The binder covers an exposed strand of its target and a neighboring patch of methionine and phenylalanine side chains, fringed with charged residues. The target is a bacteriophage CI repressor C-terminal domain-containing protein from Veronia pacifica, possibly just one domain of it, and the binder is a nanobody.

Target sequence: MDFYGLTESNALIVEQSDNRYFIDQSETKPTSGKYRIDIEGSLSVNQIQRLPGKLVIDFNGERLELAESDIKVLGRVAMTMSKD

Starting nanobody: QVQLVESGGGSVQAGGSLRLSCVASGDTDSIDLLGWFRQAPGKEREGVAALDTRDGSTYYADSVKGRFTVSLDNAKNTVYLQMNSLKPEDTALYYCAAFILISSTGNEGLYYTYWGQGTQVTVSA

Predicted complex (target, then binder):
Amino acid sequence: MDFYGLTESNALIVEQSDNRYFIDQSETKPTSGKYRIDIEGSLSVNQIQRLPGKLVIDFNGERLELAESDIKVLGRVAMTMSKD
Amino acid sequence: QVQLVESGGGSVQAGGSLRLSCVASGDTDSIDLLGWFRQAPGKEREGVAALDTRDGSTYYADSVKGRFTVSLDNAKNTVYLQMNSLKPEDTALYYCAAFILISSTGNEGLYYTYWGQGTQVTVSA
């Protein structure tokens, strides 16, 4: 714990392409945004859009429509910074 | 343990410039990433700029690219944020943060995170 009253904490940072994604692992119910996800053991950070009854994911440049049960959402990208 | 003290905040008109400083003390040789984050009233904290201390790589939010520059003076354990072409949308409390790697697997890492108390930047139209 630092002396300014701020709590020492842990951050999960994912490097993908030229981006650093800071992951909030407590947010696992996807709405719209970037998320760390697991599709059949394949971990990645992808844009998700929620539609009635399904999720739309931009995966490797391809639009995939999946049931929510077809993926594990491991956390929301809270902050993004990209390499200059 | 890492302690971070920010300075250099203030009020400036749009189009102006400010330079923020953050002095790190304590276990500074272990710091792997140093960065700047900001939070405006009613908004979530967001990343602004960061510097990887081992290879010198710099990272920026898209909203500040070309206007802000992060840099490090190792001799003074001080990270800077040069902010040019400031806009009212840059108004926020700016925090310095330091990250020390705990463990890594593949393309992800878990870090201890240390935060300063912040310095206010206000940009008037």

All structures and outcomes here are computed, and none has been tested experimentally. Numbering runs sequentially along each chain, without an antibody scheme.

At the start, the binder's CDR3 loop lies along the strand, forming backbone hydrogen bonds with target S9, A11, I13 and E15. Its framework and CDR2 cover the patch around target F22, M79 and M81. Each mutant is made from, and compared with, the best design so far, called the template.

## Mutant 1: positions 107, 111 and 114

The swaps are N to D at position 107, Y to P at position 111 and Y to F at position 114. Binder N107 and Y111 pair with the backbone of target E15 and A11, while Y114 grazes target E8. Computed binding goes down sharply, and no reliable pose emerges. Proline lacks the amide hydrogen used in strand pairing, which makes it a suspect, though its effect is not isolated.

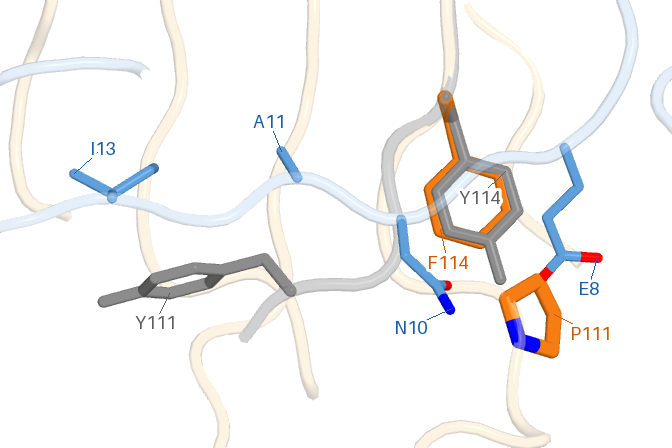
The swaps to P111 and F114, overlaid on the earlier pose, with old side chains gray, new ones orange and target E8, N10, A11 and I13 blue. In every panel, a dashed line is a polar contact in that particular model; some don't hold up in repeat predictions, and the text doesn't count them.

## Mutant 2: positions 33, 59 and 108

This mutant combines L to Y at position 33, Y to E at position 59 and E to W at position 108. Binder L33 only brushes the target, Y59 rests on target R20 and M81 through K83, and E108 forms a salt bridge with target R36. It is a far poorer predicted binder, with no dependable placement. Losing either the aromatic packing or the salt bridge could contribute.

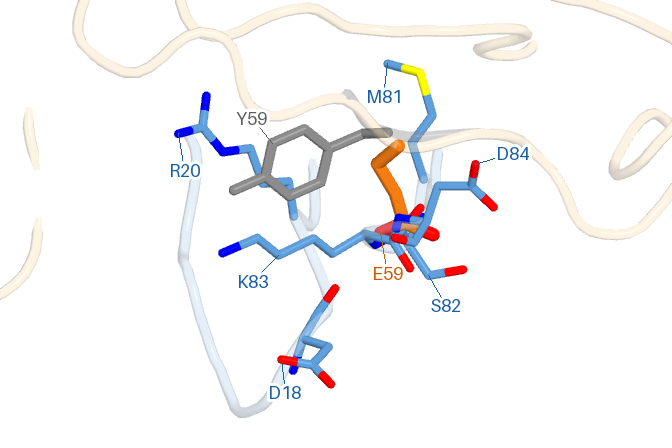
Y to E at position 59, overlaid on the earlier pose near target R20, M81 and K83.

## Mutant 3: position 99

F to G at position 99 removes a ring that lies against target A11, I13 and F22. The swap is expected to reduce affinity greatly, and the binding position becomes uncertain. Having no side chain here probably leaves a cavity or loosens CDR3.

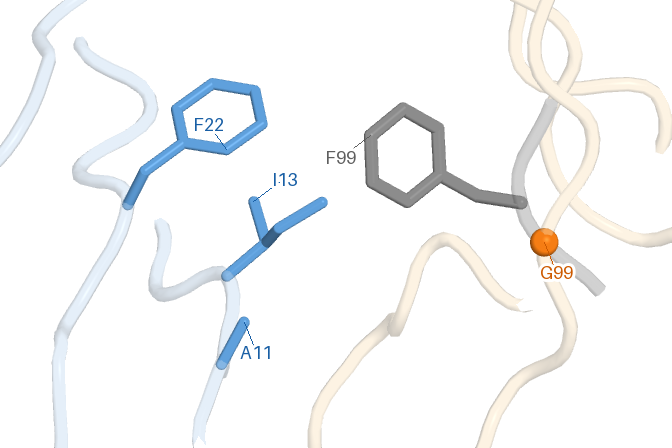
F to G at position 99, beside target A11, I13 and F22.

## Mutant 4: position 109

G to T at position 109 adds a side chain where the binder's backbone pairs with target I13. The mutant is predicted to bind more weakly. The pairing survives, but binder F37 and A50 lose target M81. Threonine's hydroxyl may suit this spot poorly, though the contacts do not show why.

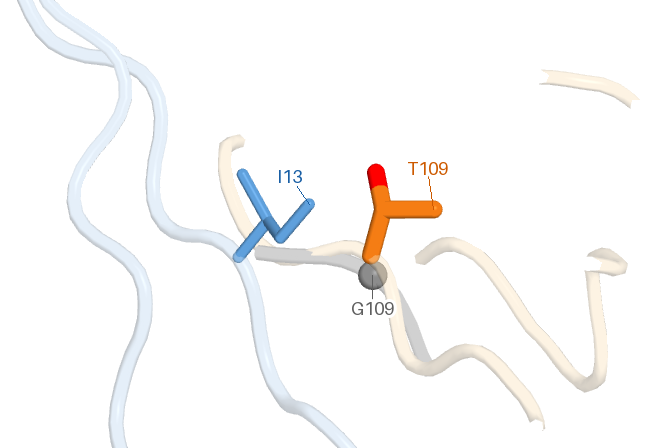
G to T at position 109, with target I13.

## Mutant 5: position 111

Y to I at position 111 replaces a residue that pairs with target A11 and leans on I13. The modelled interface deteriorates, leaving no trustworthy pose. Isoleucine may not cover the strand as the broad ring does.

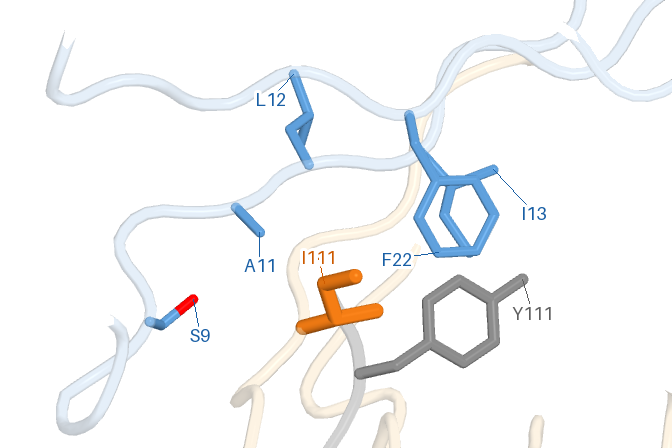
Y to I at position 111, near target A11, I13 and F22.

## Mutant 6: position 109

G to V at position 109 again alters the backbone partner of target I13. Computed binding goes up, and this mutant becomes the template. Valine keeps the pairing and adds packing against target E15, which also gains a hydrogen bond from binder Y111, although some polar contacts elsewhere disappear. Valine and threonine are similarly shaped, so the comparison suggests a preference for a nonpolar side chain.

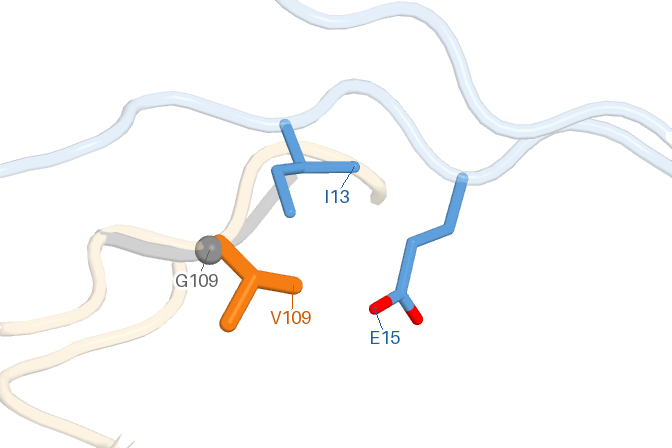
G to V at position 109, with target I13 and E15.

## Mutant 7: position 110

L to Y at position 110 enlarges a side chain resting on target N10 and L12. The mutant is predicted to bind much more weakly and cannot be placed reliably. The ring may be hard to accommodate in this version of the loop.

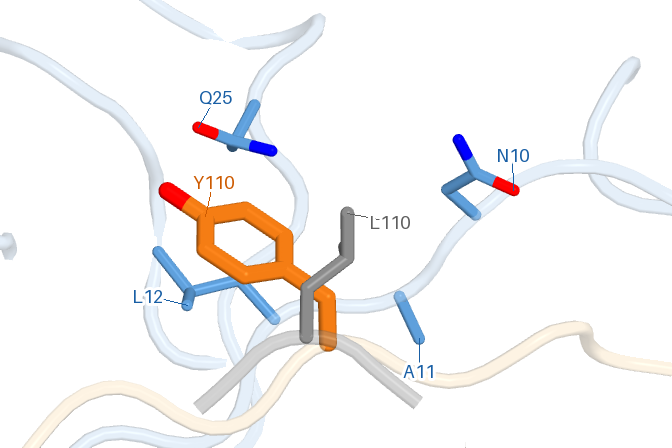
L to Y at position 110, near target N10, L12 and Q25.

## Mutant 8: position 54

R to V at position 54 changes a CDR2 residue that scarcely reaches target E15. The modelled interface deteriorates severely. Valine makes no lasting contact, and binder F37 and A50 lose their packing on the target's methionines. The effect seems indirect, perhaps because a branched, nonpolar residue distorts CDR2.

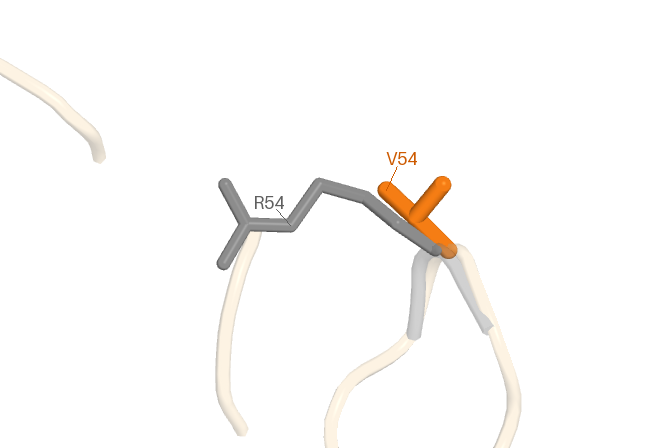
R to V at position 54, with the old binder overlaid on the new pose and no target residue near enough to draw.

## Mutant 9: positions 59, 108 and 110

The swaps are Y to F at position 59, E to D at position 108 and L to Y at position 110. The old residues respectively hydrogen-bond to target R20, form a salt bridge with R36, and touch N10 and L12. Together the swaps are expected to enhance affinity, and all three enter the template.

Binder F59 keeps its packing without the hydrogen bond, D108 keeps the salt bridge, and both D108 and Y110 touch target L12. Tyrosine at 110 is harmful alone, so context matters; the shorter acid nearby may help the loop accommodate it.

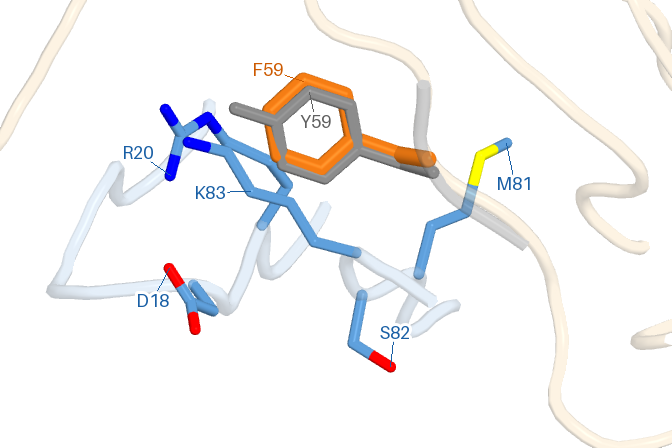
Y to F at position 59, among target R20, M81, S82 and K83.

## Mutant 10: position 59

F to Y at position 59 restores the hydroxyl to the ring lying on target R20 and M81 through K83. Computed binding is about the same, and the template keeps phenylalanine. The hydrogen bond to target R20 returns, but apparently adds little to the ring's packing.

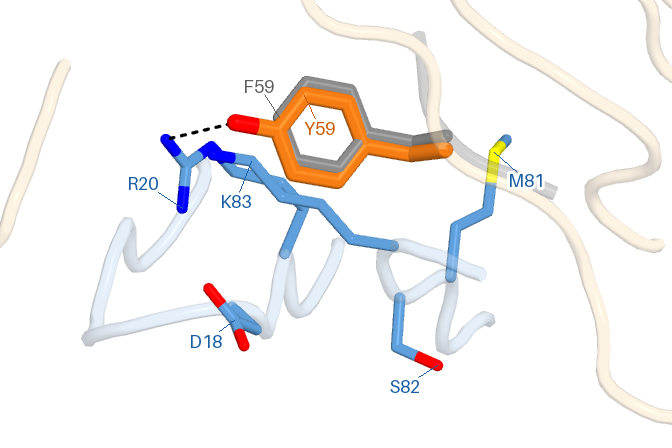
F to Y at position 59, beside target D18, R20 and M81.

## Mutant 11: position 99

F to L at position 99 trims the side chain touching target A11, I13 and F22. Predicted affinity holds steady, and the swap is not kept. Leucine only skims target I13. Given the glycine result, bulk here may matter more for supporting the loop than for touching the target.

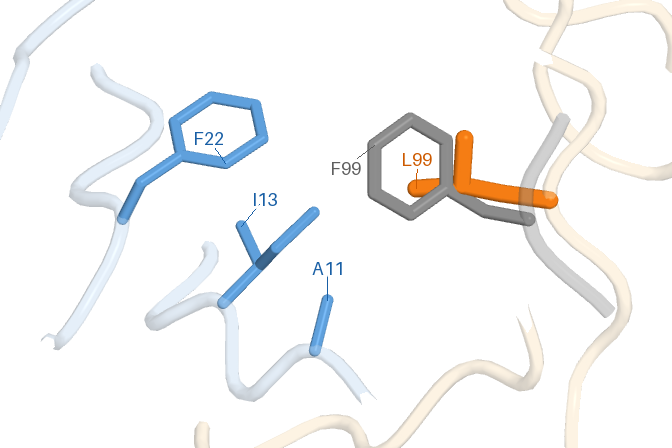
F to L at position 99, facing target A11, I13 and F22.

## Mutant 12: position 114

Y to V at position 114 alters a residue with no persistent target contact in this template. The modelled interface is neither better nor worse, so tyrosine stays. Valine also makes no stable contact, which probably explains the tolerance.

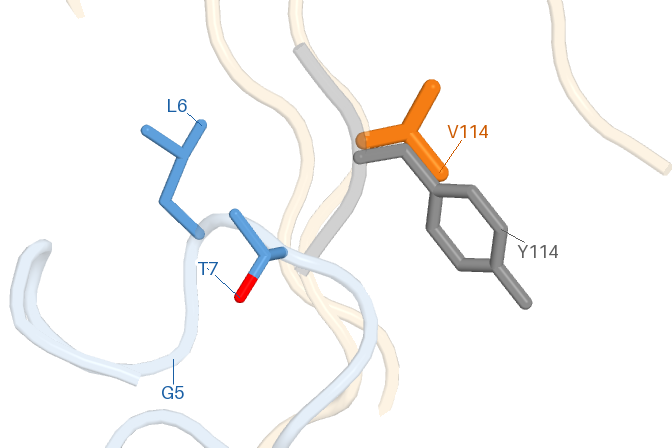
Y to V at position 114, near target G5, L6 and T7.

## Mutant 13: position 50

A to L at position 50 extends a small CDR2 side chain that touches target M81. The mutant is predicted to bind more tightly and becomes the template. Leucine reaches target R20 and F22 as well as M81, and binder F59 picks up target D18. The larger side chain likely fills spare room over the hydrophobic patch.

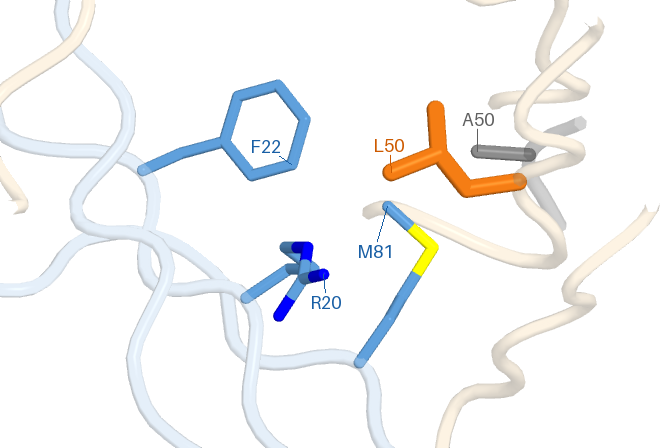
A to L at position 50, with target R20, F22 and M81.

## Mutant 14: position 112

Y to L at position 112 replaces a ring in glancing contact with target S9 and N10. Computed binding goes down steeply. Leucine meets target F3 and the pose shifts, separating binder F37 from target M79 and binder E44 from target R76. The tyrosine may help orient the binder despite touching little.

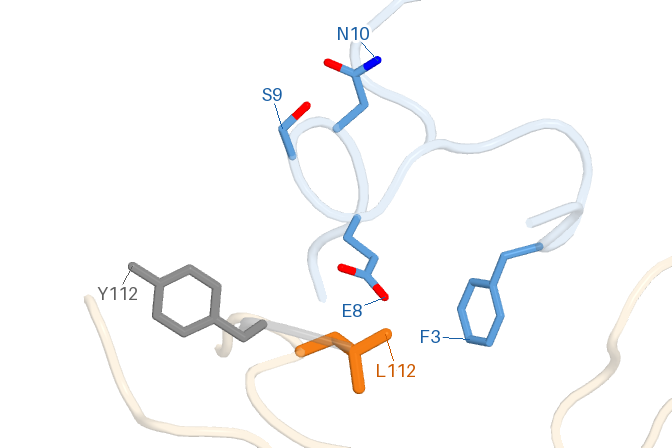
Y to L at position 112, near target F3, S9 and N10.

## Mutant 15: position 107

N to L at position 107 changes a residue that pairs with and lies against target E15. Expected affinity is essentially unchanged, and the template stands. Leucine packs against target Q16 instead, while the backbone bond, probably the important part, persists.

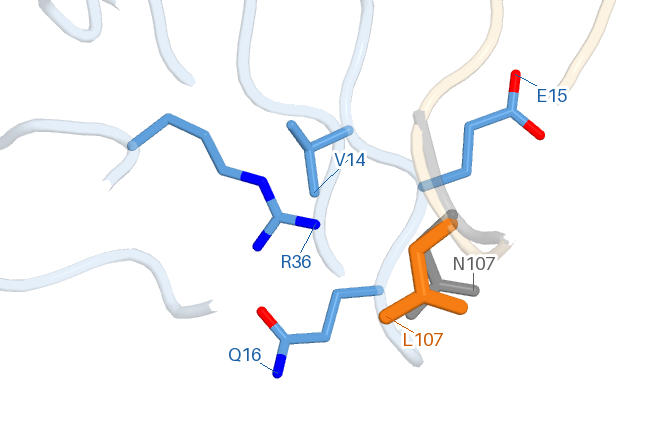
N to L at position 107, beside target E15 and Q16.

## Mutant 16: position 54

R to N at position 54 removes the charge that brushes target E15. The mutant is a comparable predicted binder and is not carried forward. Asparagine, like valine, has no steady contact, suggesting that valine's penalty comes from its shape or hydrophobicity rather than the loss of arginine.

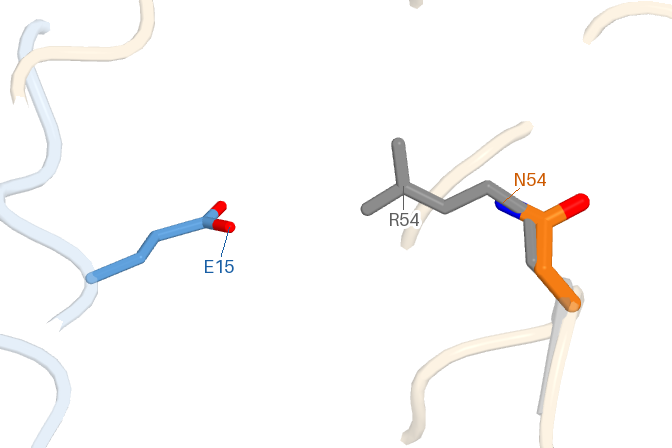
R to N at position 54, near target E15.

## Mutant 17: positions 33, 59 and 108

This mutant carries L to P at position 33, F to R at position 59 and D to N at position 108. Binder L33 grazes target I13 and E15, F59 covers the area around target R20 and M81, and D108 pairs its charge with target R36. The modelled interface deteriorates greatly.

Binder R59 sits close to the like charges of target R20 and K83, N108 reduces the salt bridge to a hydrogen bond, and P33 hardly reaches target R20. Repulsion, weaker attraction and a stiffer CDR1 could each contribute.

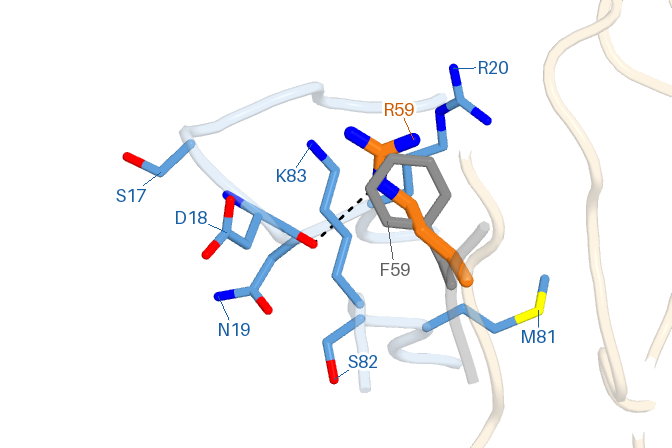
F to R at position 59, among target D18, R20, M81 and K83.

## Mutant 18: position 107

N to R at position 107 puts a positive charge on the backbone partner of target E15. Computed binding stays level, and asparagine is retained. Like leucine, arginine keeps the backbone bond and rests on target Q16, again suggesting that the side chain is secondary.

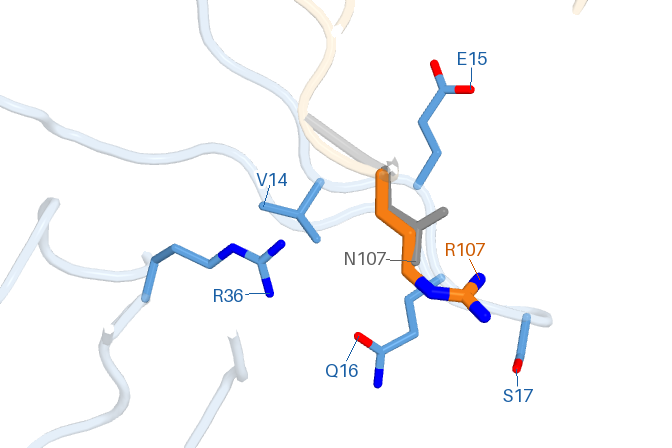
N to R at position 107, near target E15, Q16 and R36.

## What the target wants

The best design is mutant 13, a far better predicted binder than the start, carrying L50, F59, D108, V109 and Y110.

Final sequence: QVQLVESGGGSVQAGGSLRLSCVASGDTDSIDLLGWFRQAPGKEREGVALLDTRDGSTFYADSVKGRFTVSLDNAKNTVYLQMNSLKPEDTALYYCAAFILISSTGNDVYYYTYWGQGTQVTVSA

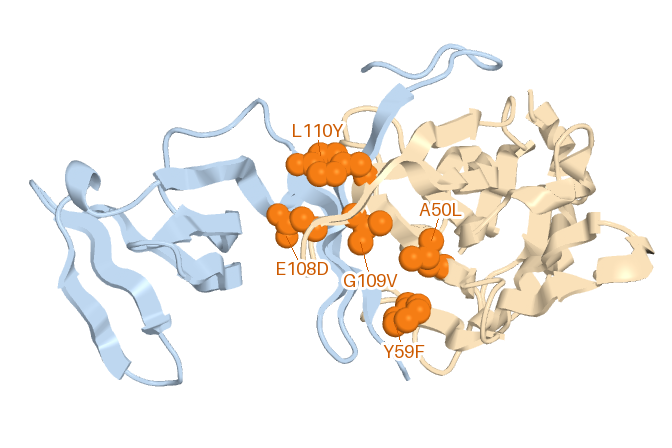
The final complex, with the target pale blue, the binder pale orange and side chains that differ from the start as orange spheres.

Along the strand, the predictions favor backbone pairing from binder positions 107, 109, 111 and 113 to target E15, I13, A11 and S9. They prefer nonpolar valine at 109 and tyrosine at 111, while 107 accepts varied side chains. The best design has an acid at 108 facing target R36, and its tyrosine at 110 is favored only alongside the swaps at 59 and 108.

Over the hydrophobic patch, the predictions favor leucine at binder position 50, an aromatic ring at 59, a sizable nonpolar residue at 99, and F37 seated on the target's methionines. They argue against glycine at 99, threonine at 109, isoleucine at 111, valine at 54 and leucine at 112, even though the last two replace residues that hardly touch the target. Charge at 59 and proline in the paired strand also look unfavorable, though that evidence comes only from combined swaps.